The target is a bacterial copper ion binding protein.

Target sequence: METFKVKGMSCGHCVKAVEKALGEIPGVTGVRVDLASGQVSVEASGPVDRTVIKEKIEKAGYELG

Starting antibody Fv, with heavy chain (HC) and light chain (LC) each numbered sequentially: VH: EVQLVQSGAEVKKPGESLKISCKGSGYTFTDFVVGWVRQMPGKGLEWMGDIDAEKLRSYYSEKFKVQVTISADKSISTAYLQWSSLKASDTAMYYCARSSDESLTIIPYWGQGTLVTVSS VL: DIVMTQTPLSLSVTPGQPASISCRSSQSLLLYNGNIKFHWYLQKPGQSPQLLIYEVSNRLEGVPDRFSGSGSGTDFTLKISRVEAEDVGVYYCMQMSESSLTFGQGTKVEIK

All structures and effects described here are computed predictions of the binding interface, not measurements.

The first mutant is LC M96Y, in CDR-L3. The methionine lies against target H13, and its backbone hydrogen bonds to target S10. Predicted affinity is far lower than for the starting design. The mutant cannot be placed on the target with confidence, so there are no new contacts to interpret. A rigid aromatic ring probably does not fit where the flexible methionine does.

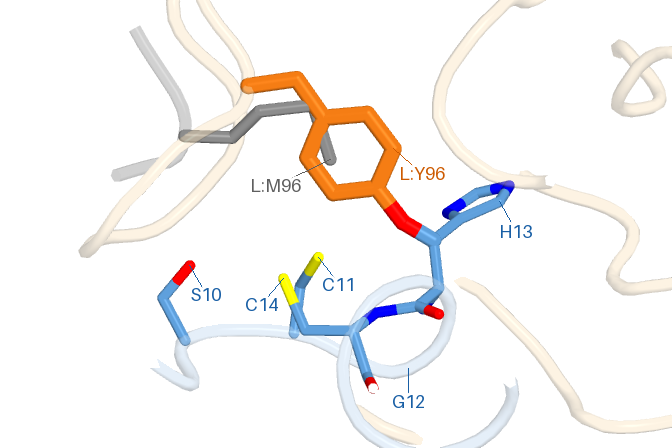
LC M96Y, with the old side chain in gray, the new one in orange, and target S10, C11, G12, H13 and C14 in blue. Each close-up shows one of several predicted models, with close polar atoms joined by dashes; a bond that most other predictions lack is treated as absent in the text.

LC S99P changes a CDR-L3 serine that only grazes target M9 and S10. The mutant scores about level with the starting design and is not kept. Proline stays in light contact with target S10, and the backbone of HC L104 gains a hydrogen bond to target H13. The loop appears to accept the ring without profiting from it.

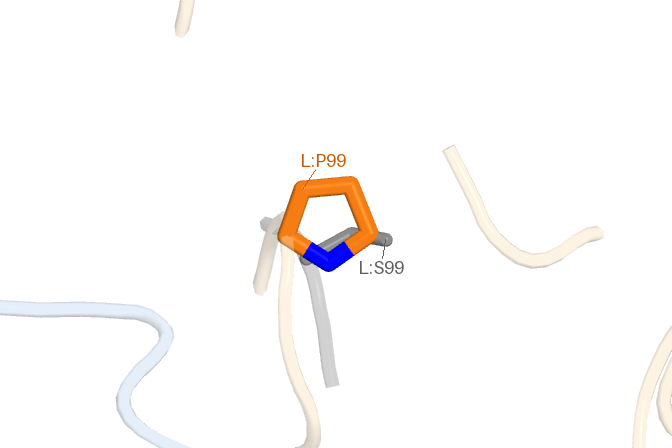
LC S99P, with no target residue near enough to be drawn.

LC E98G removes the neighboring side chain, a glutamate in marginal contact with target G8 and S10. This mutation is predicted to improve binding, and the mutant becomes the best design so far. Glycine brushes target G8, M9 and S10. Elsewhere, HC L104 leaves target K20, LC Y32 leaves target E63, and LC N33 loses its hydrogen bond to the target E58 backbone. These contacts do not explain the gain. Possibly glycine lets the loop settle against the target without having to accommodate a charged group.

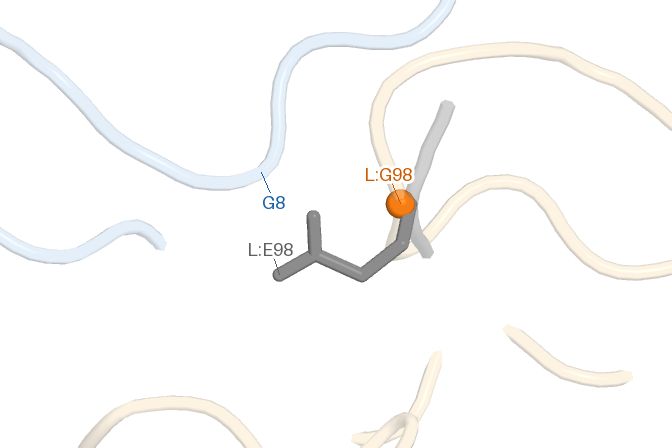
LC E98G beside target G8.

LC S99P is now made with LC G98 next to it, where the serine still lightly touches target M9 and S10. Predicted affinity is essentially unchanged from the best design so far, and serine stays. Proline keeps those light contacts, while the LC G98 backbone gains a hydrogen bond to target S10. With either neighbor, stiffening this position seems to matter little.

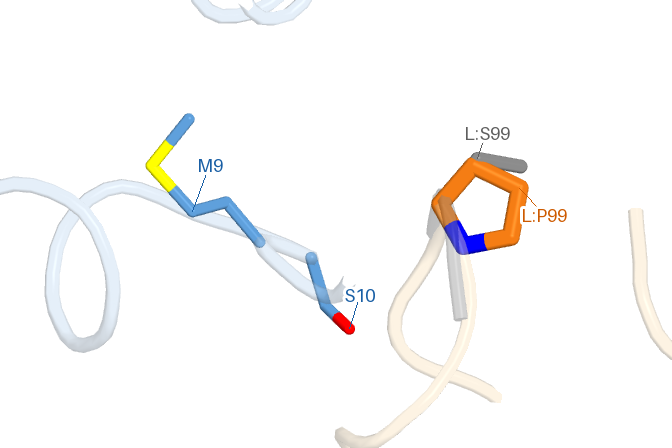
LC S99P beside target M9 and S10.

HC F32V shrinks a CDR-H1 phenylalanine that just reaches target K16. The mutant is expected to bind about as well as the best design so far and is set aside. Valine has the same faint contact, HC T105 comes against target H13, and LC K37 gains a hydrogen bond to the target A60 backbone. The aromatic ring probably contributes little to the interface.

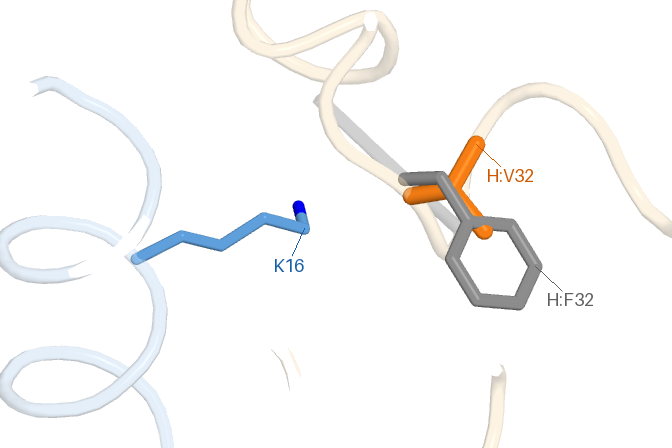
HC F32V near target K16.

HC I107T puts a smaller, polar residue in CDR-H3, where isoleucine rests against target H13. The mutation is expected to reduce affinity and is dropped. Threonine hardly reaches the histidine, and LC K37 loses its hydrogen bond to the target G61 backbone. New contacts form between HC T105 and target H13, LC Y32 and target E63, and LC N33 and the target E58 backbone. They apparently cannot make up for the lost nonpolar cover on the histidine ring.

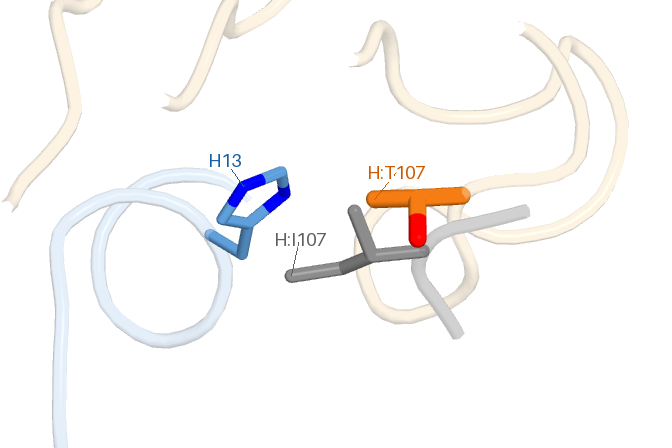
HC I107T next to target H13.

LC G98H returns a side chain to the position where glycine skims target G8, M9 and S10. This mutant scores below the best design so far, so glycine remains. Histidine makes only slight contact with target G8 and S10, and the CDR-L1 contacts rearrange. LC L31 moves from target G8 to G61, LC N35 and K37 lose their contacts with target G61, and LC N33 gains a hydrogen bond to the target K59 backbone. Since both glutamate and histidine trail glycine, a bulky side chain here probably gets in the way.

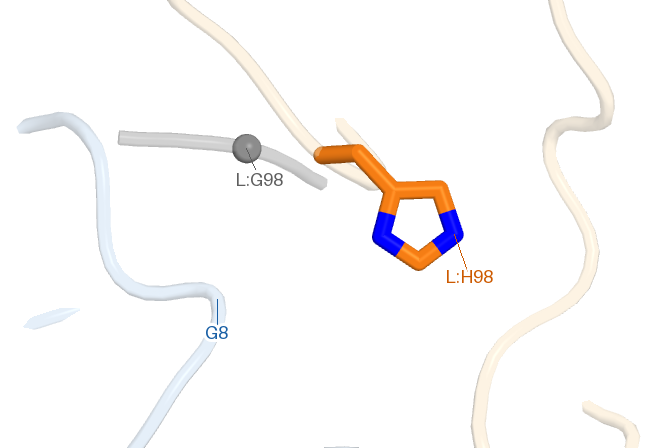
LC G98H beside target G8.

HC L104P replaces a CDR-H3 leucine that sits against K16 and A17 on a target helix. The mutant is expected to be a stronger binder and becomes the best design so far, carrying LC E98G with it. Proline retains both contacts, and its backbone hydrogen bonds to target H13. HC T105 also meets target H13, LC L31 meets target G61, and LC K37 switches its hydrogen bond from the backbone of target G61 to that of A60. The ring may hold CDR-H3 in a shape that suits the helix. The bond to target H13 is unlikely to be the whole reason, since it also appears with the first LC S99P mutant without benefit.

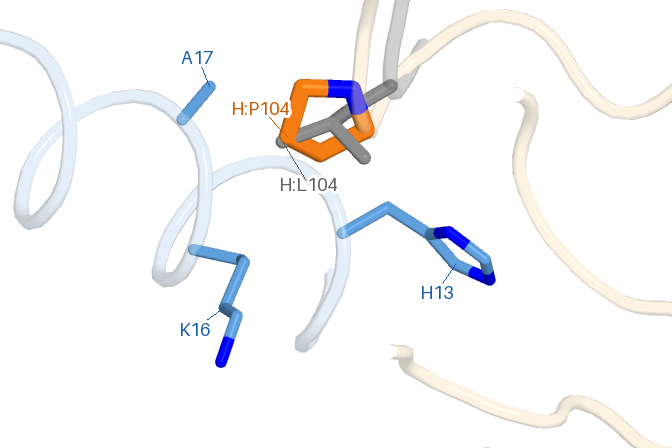
HC L104P with target H13, K16 and A17.

HC E54D shortens a CDR-H2 glutamate that forms a salt bridge with target K16. Predicted affinity hardly moves, and glutamate is retained. Aspartate has the same charge but less reach, and it makes no consistent contact with the target. The bridge seems dispensable, perhaps because HC D52 also pairs with target K16.

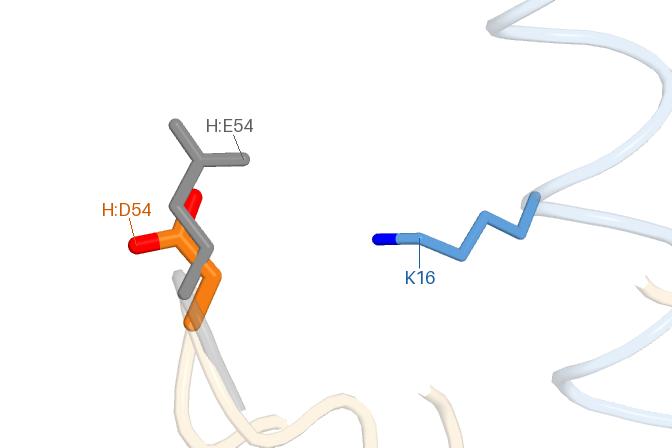
HC E54D near target K16.

LC Y32G strips the side chain from a CDR-L1 tyrosine that leans on target E58. Predicted affinity is higher, and the mutation joins LC E98G and HC L104P in the best design so far. Glycine itself only grazes target E58, Y62 and E63, but LC N33 and G34 now form backbone-to-backbone hydrogen bonds with target E58. LC L31 trades contact with target G61 for E63. Losing the ring, or gaining glycine's flexibility, likely lets the loop pair its main chain with the end of the target helix.

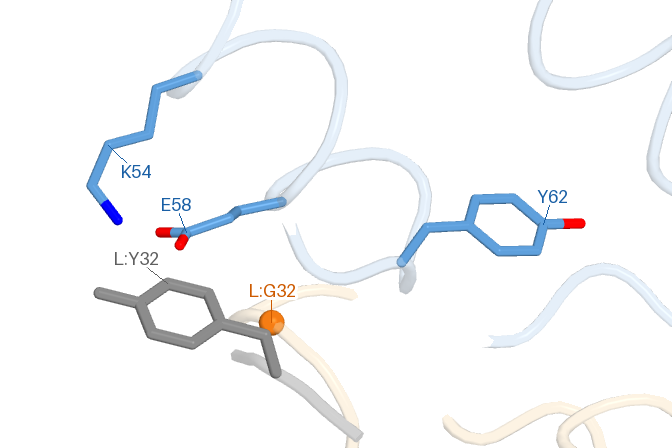
LC Y32G with target K54, E58 and Y62.

HC S99R places a long, positively charged side chain in CDR-H3, where serine scarcely contacts target H13. The mutation is predicted to impair binding severely and is not kept. Arginine does press on target H13, but HC D50 loses its packing there, and HC P104 loses both its hydrogen bond to target H13 and its contact with K16. Contacts are gained between HC D52 and target K16, LC G32 and target E63, and LC K37 and target G61. The likely problem is crowding, with arginine displacing groups that already fit around the histidine.

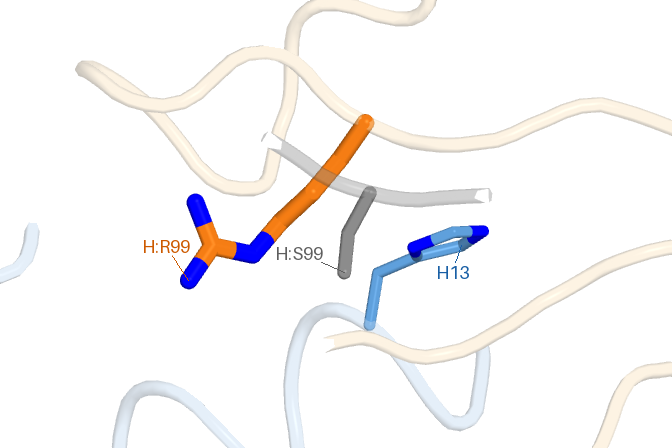
HC S99R next to target H13.

LC L60Y changes a CDR-L2 leucine that has no consistent contact with the target. The mutant scores about the same as the best design so far, which stays as it is. Tyrosine does not engage the target either, so the position probably lies too far from the interface to matter.

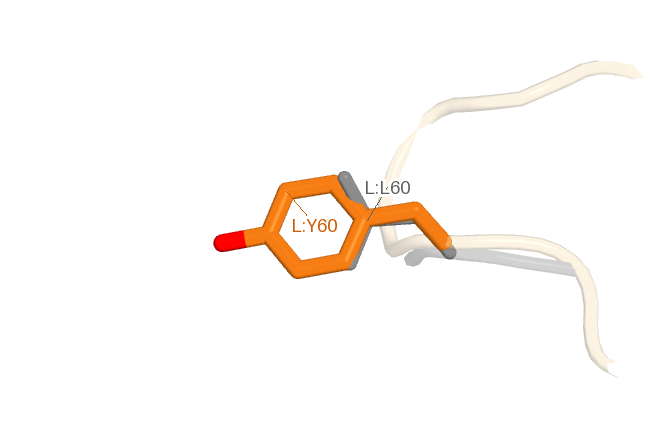
LC L60Y, with no target residue close enough to show.

HC I107S exchanges the isoleucine lying against target H13 for a small, polar serine. The result is expected to be a weaker binder, and isoleucine stays. Serine makes little contact with the histidine. Hydrogen bonds are also lost from LC N33 to target K59, LC G34 to target E58, and LC S97 to target S10. Together with the threonine mutant, this suggests that the position needs enough hydrophobic bulk to reach the ring.

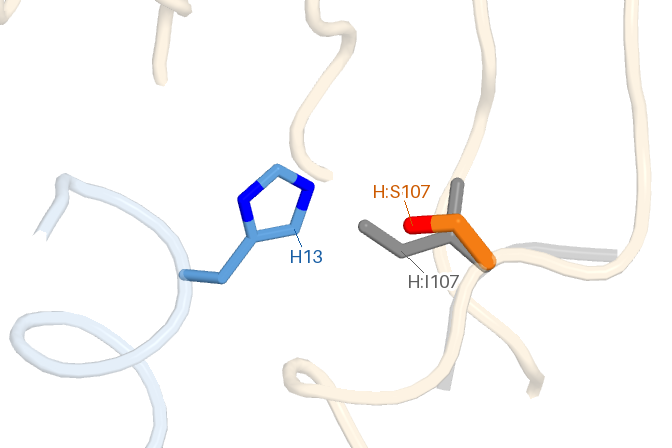
HC I107S next to target H13.

LC S97M lengthens a CDR-L3 residue whose backbone hydrogen bonds to target S10. No appreciable change in affinity is predicted, and the mutation is not carried forward. Methionine keeps the hydrogen bond, although LC K37 no longer lies against target Y62. An interaction made through the main chain plausibly leaves some freedom in the side chain.

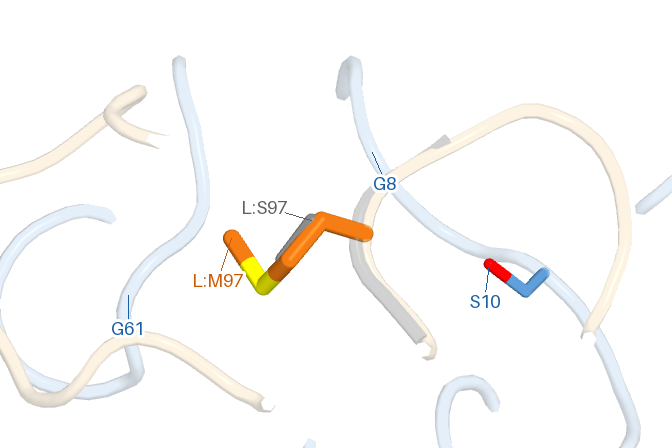
LC S97M with target G8, S10 and G61.

LC G34W puts tryptophan at a CDR-L1 glycine whose backbone pairs with that of target E58. Predicted affinity is lower than for the best design so far, which keeps its glycine. Tryptophan finds no stable contact, and the backbone pairing disappears. LC N33 loses its packing against target E58 and its hydrogen bond to K59, while LC S97 loses its bond to target S10. LC L31 picks up target G8. The close approach of this loop probably depends on glycine's small size or its unusual backbone freedom.

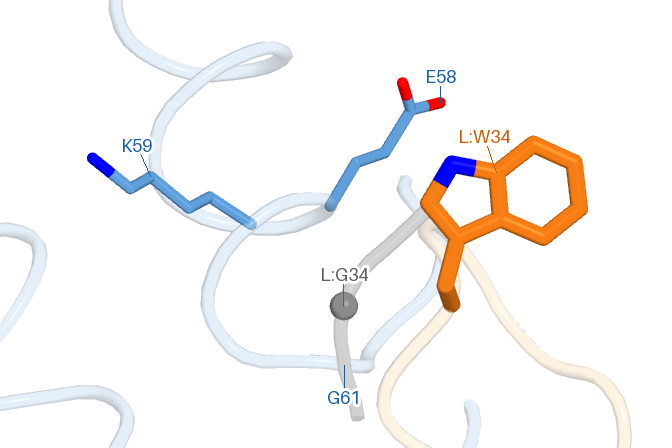
LC G34W with target E58, K59 and G61.

LC L31R introduces a positive charge where leucine rests on target Y62 and E63. The mutant scores on a par with the best design so far and is not adopted. Arginine lies against the same residues, with no salt bridge to target E63. Its aliphatic stem likely stands in for leucine while the charge adds little.

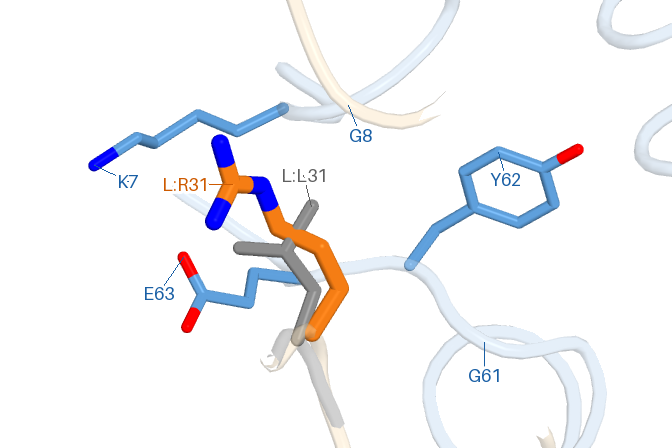
LC L31R with target K7, G8, G61, Y62 and E63.

LC S100P alters a CDR-L3 serine that hydrogen bonds to target S10 through its backbone. The mutation is expected to reduce affinity sharply and is discarded. Proline only brushes target S10, and the hydrogen bond is gone. LC M96 loses contact with target C14, LC L31 shifts from target Y62 to G8, and LC G34 loses its pairing with target E58. LC N33 gains a hydrogen bond to the target E58 backbone, and LC N35 meets target G61. Proline has no amide hydrogen to donate and restricts the backbone, either of which could break the bond to target S10 and unsettle the nearby loops.

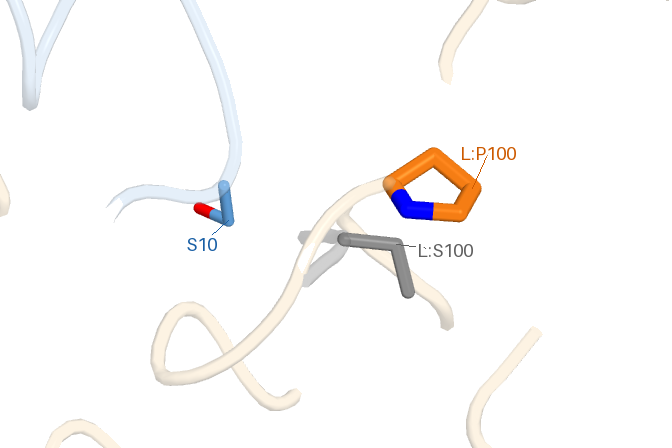
LC S100P beside target S10.

The best design overall combines HC L104P with LC Y32G/E98G. Its predicted affinity is far higher than that of the starting design, and its interface is modelled with confidence.

Final sequence: VH: EVQLVQSGAEVKKPGESLKISCKGSGYTFTDFVVGWVRQMPGKGLEWMGDIDAEKLRSYYSEKFKVQVTISADKSISTAYLQWSSLKASDTAMYYCARSSDESPTIIPYWGQGTLVTVSS VL: DIVMTQTPLSLSVTPGQPASISCRSSQSLLLGNGNIKFHWYLQKPGQSPQLLIYEVSNRLEGVPDRFSGSGSGTDFTLKISRVEAEDVGVYYCMQMSGSSLTFGQGTKVEIK

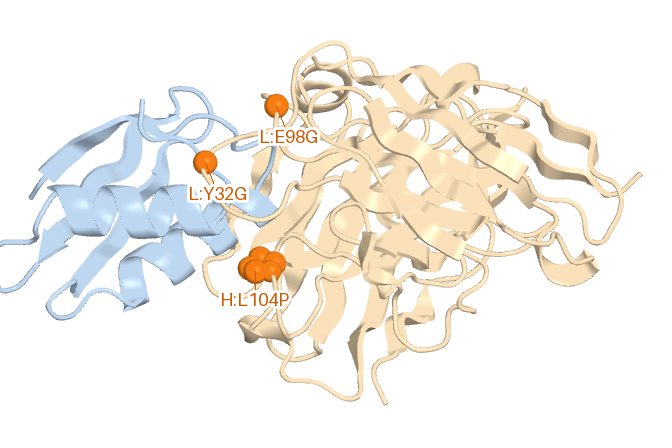
The final complex, with the target in pale blue, the binder in pale orange, and HC L104P and LC Y32G/E98G marked as orange spheres.

The predictions favor a binder that surrounds target H13 closely without crowding it. HC V33, W47, D50, T105 and I107 and LC M96 all lie against this histidine. HC 107 does best with a sizeable hydrophobic side chain, LC 96 with flexible methionine rather than tyrosine, and HC 99 with small serine rather than arginine. Along the same helix, proline is preferred to leucine at HC 104, against target K16 and A17, while aromatic HC Y59 covers target G12, V15 and nearby L35. HC D52 and E54 pair with target K16, and HC K55 with target E19, though the HC E54 bridge can be lost at little predicted cost.

On the light chain, the predictions favor close backbone contact. LC 96, 97, 98 and 100 hydrogen bond to target S10 through their main chain, and LC N33 and G34 pair with the backbone of target E58. Glycine is the preferred residue among those compared at LC 32, 34 and 98. LC K37 contacts target A60 and Y62, and either leucine or arginine at LC 31 covers target Y62 and E63. The substitutions at HC 32 and LC 60, 97 and 99 make little difference. The changes to avoid are large side chains at the light-chain glycines, small polar residues at HC 107 and, above all, proline at LC 100 or added bulk at LC 96 and HC 99.